The target was a YbaB/EbfC family nucleoid-associated protein from Micromonosporaceae: MTENPLEELHKAYQQQRSLLAELRTQITDITVTAVSTRKEVSVTVNNTGVITDIKFLGSGYKRHNAKELSALVMQTIGEAKGKAQELSAELLAPFLPPGMDARRLMSGTVDVDAIAPPDGPRMPQAVREQLYR

The starting binder was a nanobody (VHH): DVQLVESGGGLVQAGGSLRLSCAASGFTFSSYNMYWGRQAPGKGREWVSFISGDGNITAYASSVKGRFTISRDNAKNTLYLQMNNLKPEDTALYYCAKGPGSSSGSSPSWGQGTQVTVSS

Computed backbone of the complex, before any changes:
């Protein structure tokens, strides 16, 4: 089958734009769970940092008085919210081509045209090398 | 050299379970966040799950939340994905990936993938 090279470039480009849009959508539907260092408390937040669950794990929480336990919960909340704010970039990183900054993509300040490769479908370089050897 | 080798895929009926493994070598496993992703025929890549190096932060795509559980055994340099209540739409090639290091210049690394096929 003979394909028009310009048409193939447009197809590859549109596939990359669709992939980036899908990745952004997947990130916005994420929940993040942080567990305290001694695994006594877990906190779950949505992608905007809203707390959706707090659990006390095992019986280790009983070693704390109320003030200490409140502080531990607040610390774990802070960890969950901080990670949720940063996690979009970290979750996208393995799925982006080398040199692309996921924080720029998620911030909405980067034109999709500027971050899509001009001439090919997006896939991580390591996967491409393994798949097409 | 960084190597990631996935295993545990196969054919399973809907409602069934599989446990995927990712054997890691060539880097200090406990120092890196790890990921599962998947790609179904005719679709783009889909992020599935994340776990931090110490295991204290986890995240899931909404499509698998409550059915899949990511875990790691840092003593065995192995990443896991327990997949329960499998559905035909879970059919895909599943990849593990090593996240970037502390430096912003690190490239992600990938395994070759293991096929999961869920029959109705």
């Amino acid at each position: 089958m003979t394909e028009n090279p310009l048409e193939e470039l447009h197809k590859a480009y549109q596939q990359q734009r669709s992939l980036l849009a899908e990745l952004r959508t997947q990130i916005t539907d994420i929940t993040v769970t942080a567990v305290s260092t001694r695994k006594e408390v877990s906190v779950t937040v949505n992608n905007t940092g809203v707390i959706t669950d707090i659990k006390f794990l095992g019986s280790g929480y009983k070693r704390h008085n109320a003030k200490e336990l409140s502080a531990l919960v607040m610390q774990t909340i802070g960890e969950a919210k901080g990670k949720a704010q940063e996690l979009s970039a970290e979750l996208l990183a393995p799925f982006l081509p080398p040199g692309m900054d996921a924080r720029r993509l998620m911030s909405g300040t980067v034109d999709v045209d500027a971050i899509a490769p001009p001439d090919g479908p997006r896939m991580p370089q390591a996967v491409r090398e393994q798949l097409y050897r | 050299d960084v190597q990631l080798v996935e295993s545990g895929g196969g054919l399973v009926q809907a409602g069934g379970s599989l446990r995927l493994s990712c054997a890691a070598s060539g880097f200090t496993f406990s120092s890196y966040n790890m990921y599962w992703g998947r790609q179904a025929p005719g679709k783009g890549r889909e992020w599935v799950s994340f776990i931090s190096g110490d295991g204290n932060i986890t995240a899931y795509a909404s499509s698998v939340k409550g059915r899949f559980t990511i875990s790691r055994d840092n003593a065995k340099n192995t990443l896991y994905l327990q997949m329960n209540n499998l559905k035909p739409e879970d059919t895909a090639l599943y990849y593990c990936a090593k996240g970037p290091g502390s430096s912003s210049g690190s490239s992600p690394s990938w395994g070759q993938g293991t096929q999961v096929t869920v029959s109705s």

Residues are numbered sequentially along each chain, without an antibody numbering scheme. None of these binders was made or tested, and all structures and binding effects were computed.

The site combined a strand, target residues T31 to V35, with a helical surface bearing K83, E86, L87, E90, L91 and P94. In the binder's CDR2, N56 and T58 formed backbone-to-backbone hydrogen bonds with target V35 and T33, while I57 lay against target A34 and K83, and A59 against V32. Binder Y35, W47 and F50 covered the target's two leucines, and P108 in CDR3 rested on target P94.

## Trial 1: N33L

Grafting N33L onto CDR1 of the starting design was predicted to loosen its grip greatly. The asparagine had only grazed target E90, yet the leucine variant could not be placed reliably. Leucine may have been ill suited to this charged neighborhood, although so faint a contact did not explain the size of the loss.

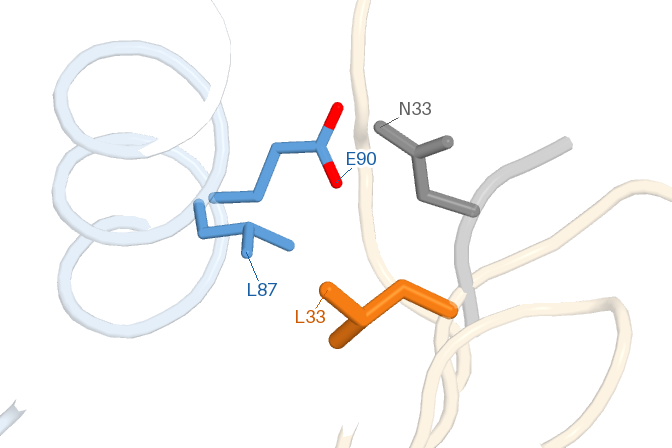
N33L, with the old side chain in gray, the new in orange, and target L87 and E90 in blue. In every panel, a dashed line is a polar contact in that particular model; the text follows the consensus of the predictions, so the two can differ.

## Trial 2: F50R and N56T

The CDR2 double mutant F50R, N56T was classified by prediction as strongly affinity-reducing. F50 had packed against target L87, and N56 had paired with the backbone of target V35; the variant had no dependable pose. A charge pressed against leucine was a plausible cause, but the two replacements were not separated.

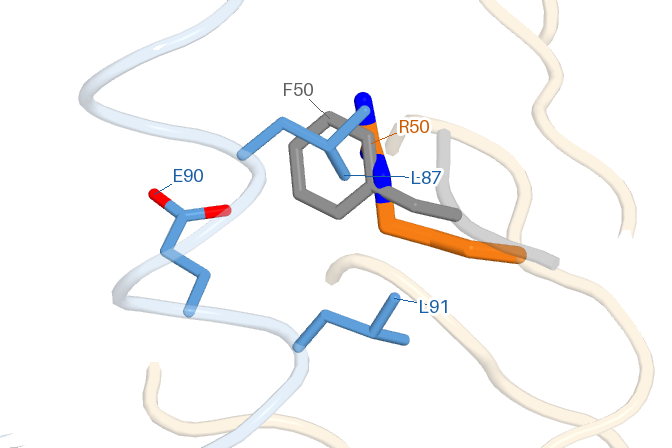
F50R beside target L87, E90 and L91.

## Trial 3: I57F and T58I

In the computational screen, I57F with T58I was predicted to weaken binding. F57 retained the contacts with target A34 and K83 and also reached E79, while I58 kept the backbone bond to target T33. The ring may have been too bulky between strand and helix, or the threonine hydroxyl may have been useful.

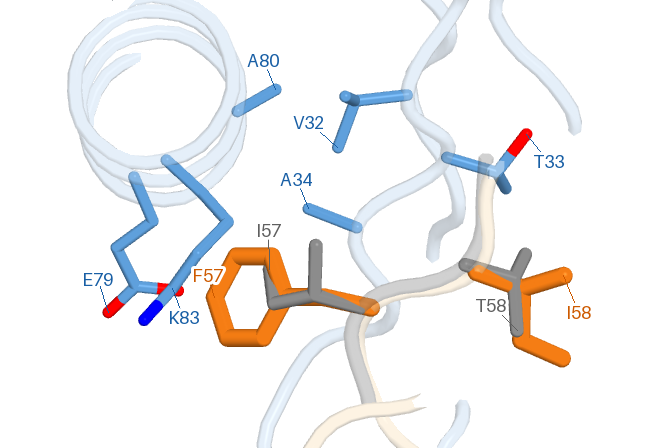
I57F and T58I with target V32, T33, A34, E79 and K83.

## Trial 4: A59P

The binder was altered by A59P, and its modelled grip was thereby much loosened. Alanine had sat against target V32, whereas proline gave no convincing complex. Proline lacks an amide hydrogen and restricts the backbone, so it probably disturbed the adjoining strand pairing.

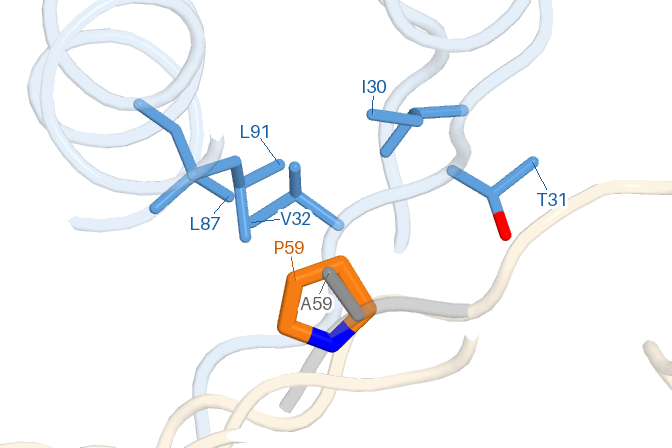
A59P laid onto the earlier design's pose, near target I30, T31, V32, L87 and L91.

## Trial 5: A97L and P108V

Following A97L and P108V in CDR3, the binder was expected to hold about as tightly as before. Position 97 made no lasting target contact in either form, and valine gave up the packing of P108 on target P94, which therefore seemed dispensable. The starting design remained the current lead.

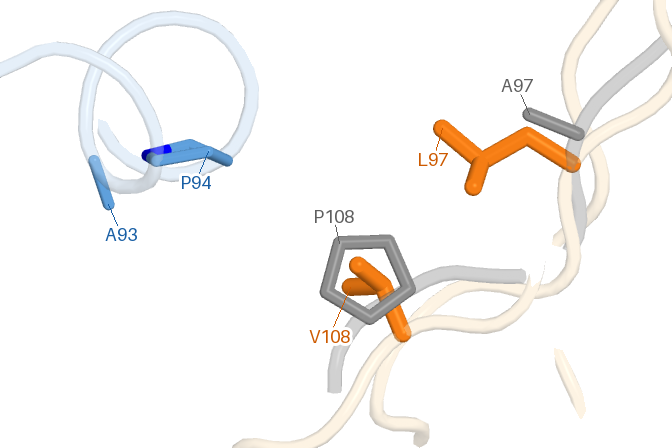
A97L and P108V, with target A93 and P94.

## Trial 6: P100G

Introducing P100G into CDR3 improved the predicted grip, and this variant became the current lead. Proline had made no persistent contact, but the glycine backbone hydrogen-bonded to target E90. The pose also shifted, with binder N33 gaining a hydrogen bond to target E86 and binder I57 reaching target E79. Glycine supplies both flexibility and an amide hydrogen, which probably let the loop settle against the acidic helix.

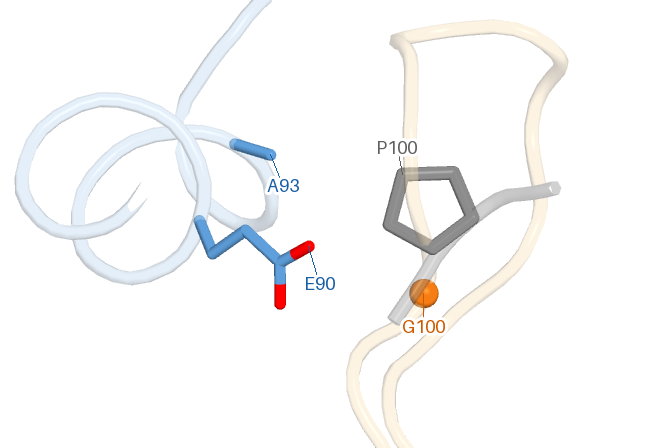
P100G near target E90 and A93.

## Trial 7: Y35P and N56G

The mutant carrying Y35P and N56G was computed to be strongly affinity-reducing. In the current lead, Y35 of CDR1 lay against target L87 and E90 and hydrogen-bonded to the latter, while N56 paired with target V35. No reliable pose remained. Losing the aromatic ring, putting proline into a strand or loosening CDR2 with glycine could each have contributed.

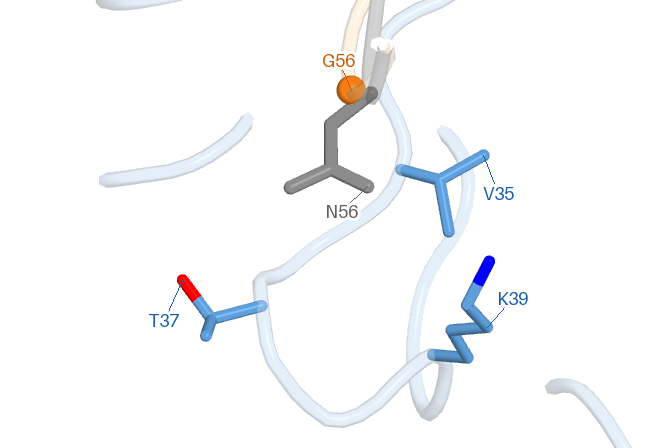
N56G laid onto the earlier design's pose, near target V35, T37 and K39.

## Trial 8: F50M and S102Q

The screen predicted that F50M with S102Q would strengthen binding, and both were carried forward. Methionine, hydrophobic but more pliable than phenylalanine, preserved the packing on target K83 and L87. In CDR3, serine had merely brushed target R103; glutamine made a backbone hydrogen bond there and another hydrogen bond to target E86. Binder Y60 also gained a backbone pairing with target T31. This trial alone could not apportion the credit.

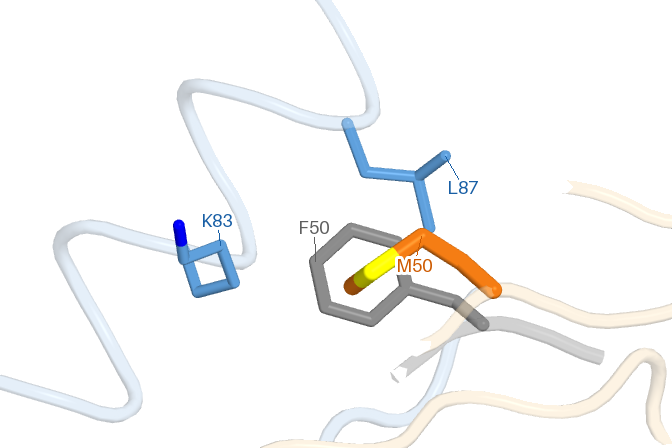
F50M against target K83 and L87.

## Trial 9: N56S

The current lead was altered by N56S, which loosened its computed grip. Serine kept the backbone bond to target V35, so the contacts did not explain the loss. Asparagine may have better supported the local turn of CDR2.

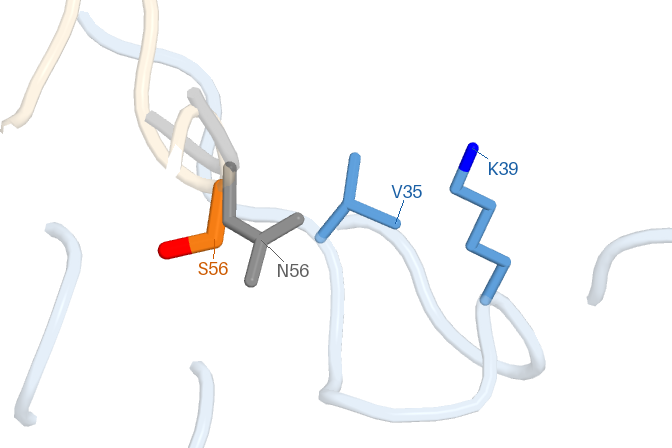
N56S beside target V35 and K39.

## Trial 10: S104G

After S104G in CDR3, the binder was expected to bind about as tightly as the current lead, and the replacement was not kept. Serine had no stable target contact, and glycine only skimmed target E90. The bond between binder Y60 and target T31 disappeared at no evident cost.

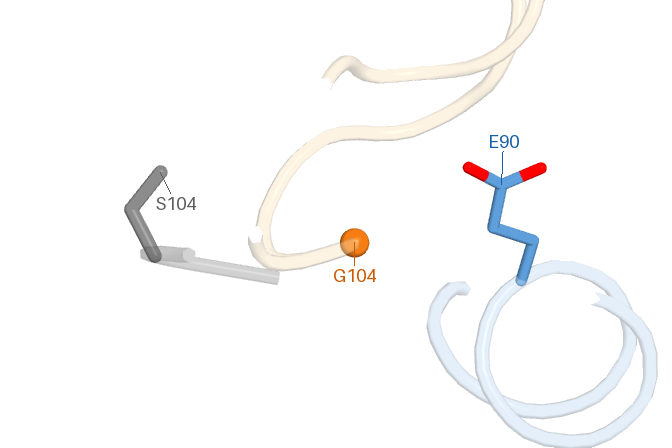
S104G near target E90, with the old binder laid onto the new pose.

## Trial 11: G100P

Grafting the reversion G100P onto the current lead loosened its predicted grip. Glycine by now touched target E90 only lightly, whereas proline packed against it, and binder S62 gained contact with target D29. However, binder N33 lost its hydrogen bonds to target K83 and E86. Together with trial 6, this suggested that glycine acted partly by allowing CDR1 to engage the helix.

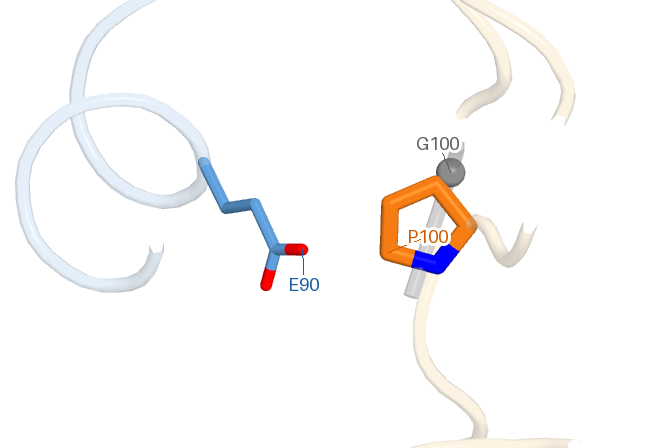
G100P beside target E90.

## Trial 12: A59M

The A59M mutant was classed as strongly affinity-reducing in the predictions. Alanine had fitted against target V32, but with methionine no trustworthy pose emerged. Since methionine has an ordinary backbone, lack of room was the likely cause, and crowding may also have affected proline at this position.

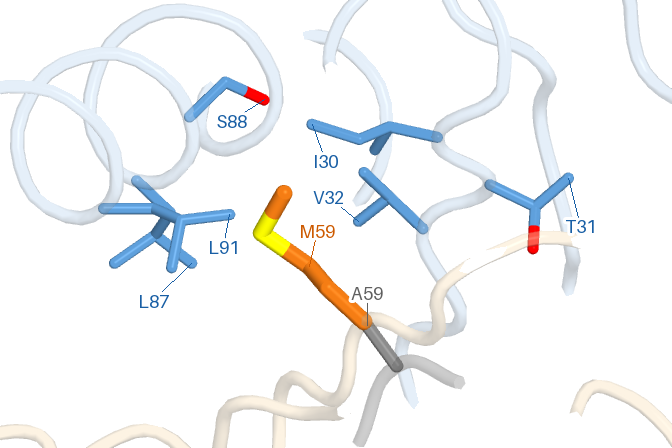
A59M among target I30, V32, L87, S88 and L91.

## Trial 13: Q102P

In the screen, Q102P was predicted to leave binding essentially unchanged. Proline lost the hydrogen bonds to target E86 and R103, and binder Y60 lost its bond to target T31. These bonds apparently added little, which pointed indirectly to F50M as the useful replacement in trial 8. The current lead kept Q102.

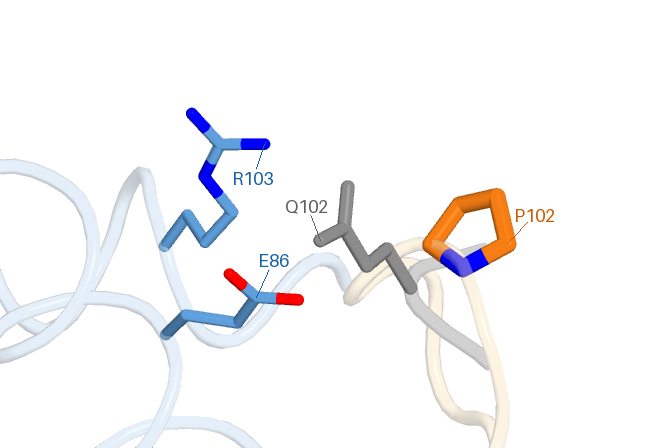
Q102P with target E86 and R103.

## Trial 14: G101R and Q102E

The binder was altered by G101R and Q102E, and its modelled grip stayed much as it was. The glancing contact of G101 with target E90 vanished, as did the bonds from Q102 to target E86 and R103. Neither charged residue found a steady partner on the target, and neither was retained.

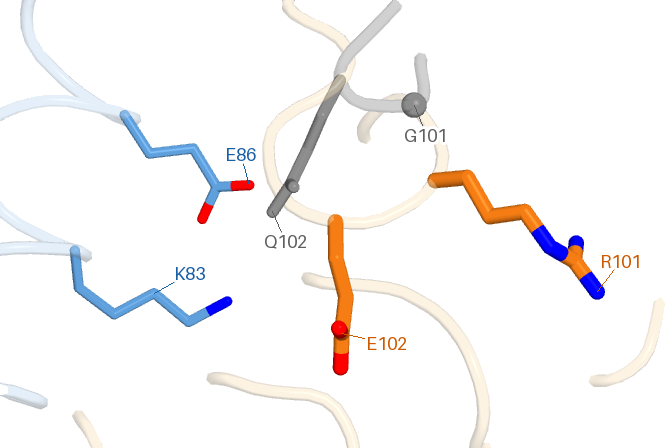
G101R and Q102E near target K83 and E86, with the old binder laid onto the new pose.

## Trial 15: I57V

Following I57V, the binder was expected to bind more tightly, and it became the current lead. Valine, one carbon smaller, still packed on target A34 and K83. Binder N33 and S52 now also packed on that lysine, although binder Y60 lost its bond to target T31. The smaller side chain may have let its neighbors approach the helix, a reading consistent with the loss in trial 3, which included the bulkier F57.

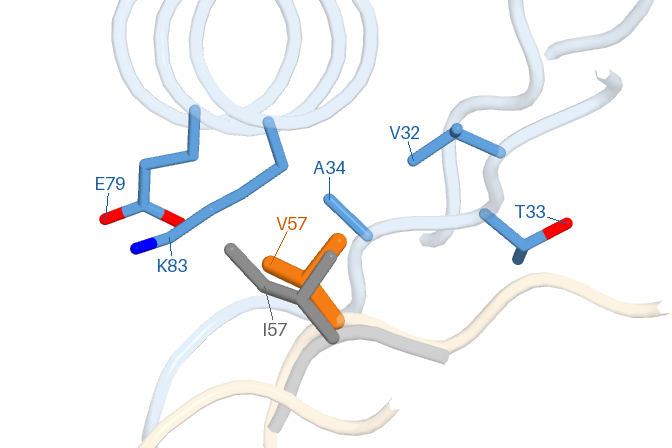
I57V with target V32, T33, A34, E79 and K83.

## The resulting design

The best design carried F50M, I57V, P100G and S102Q: DVQLVESGGGLVQAGGSLRLSCAASGFTFSSYNMYWGRQAPGKGREWVSMISGDGNVTAYASSVKGRFTISRDNAKNTLYLQMNNLKPEDTALYYCAKGGGQSSGSSPSWGQGTQVTVSS

It was predicted to bind far better than the start, with moderate confidence in the modelled interface.

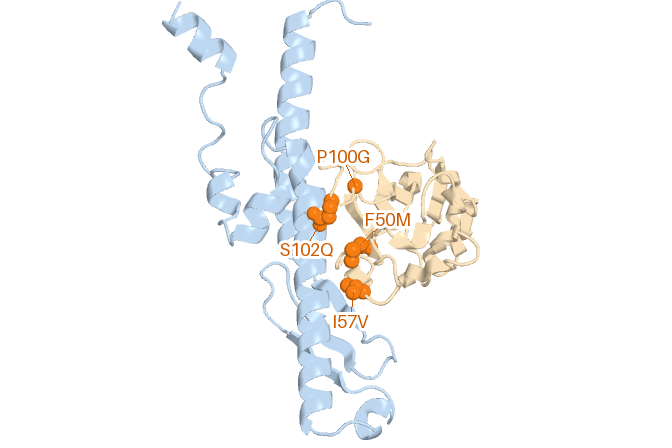
The whole final complex, with the target pale blue, the binder pale orange and the side chains that differ from the start as orange spheres.

## What the target asked of a binder

The predictions favored a binder that engaged strand and helix together. Along the strand, binder positions 56 and 58 paired with the backbone of target V35 and T33. Asparagine was preferred at 56, a compact valine at 57 and a small alanine at 59.

Against the helix, the favored design placed binder Y35, W47 and M50 on the hydrophobic patch around target L87. The polar binder N33 bonded to target K83 and E86, and the flexible G100 offered its backbone to target E90. Binder positions 97, 101, 102, 104 and 108 tolerated the replacements tried.

The predictions argued against leucine at binder position 33, serine at 56, proline or methionine at 59, and proline at 100. Proline at 35, arginine at 50, threonine or glycine at 56, phenylalanine at 57 and isoleucine at 58 were also suspect, though each was tried only as part of a pair.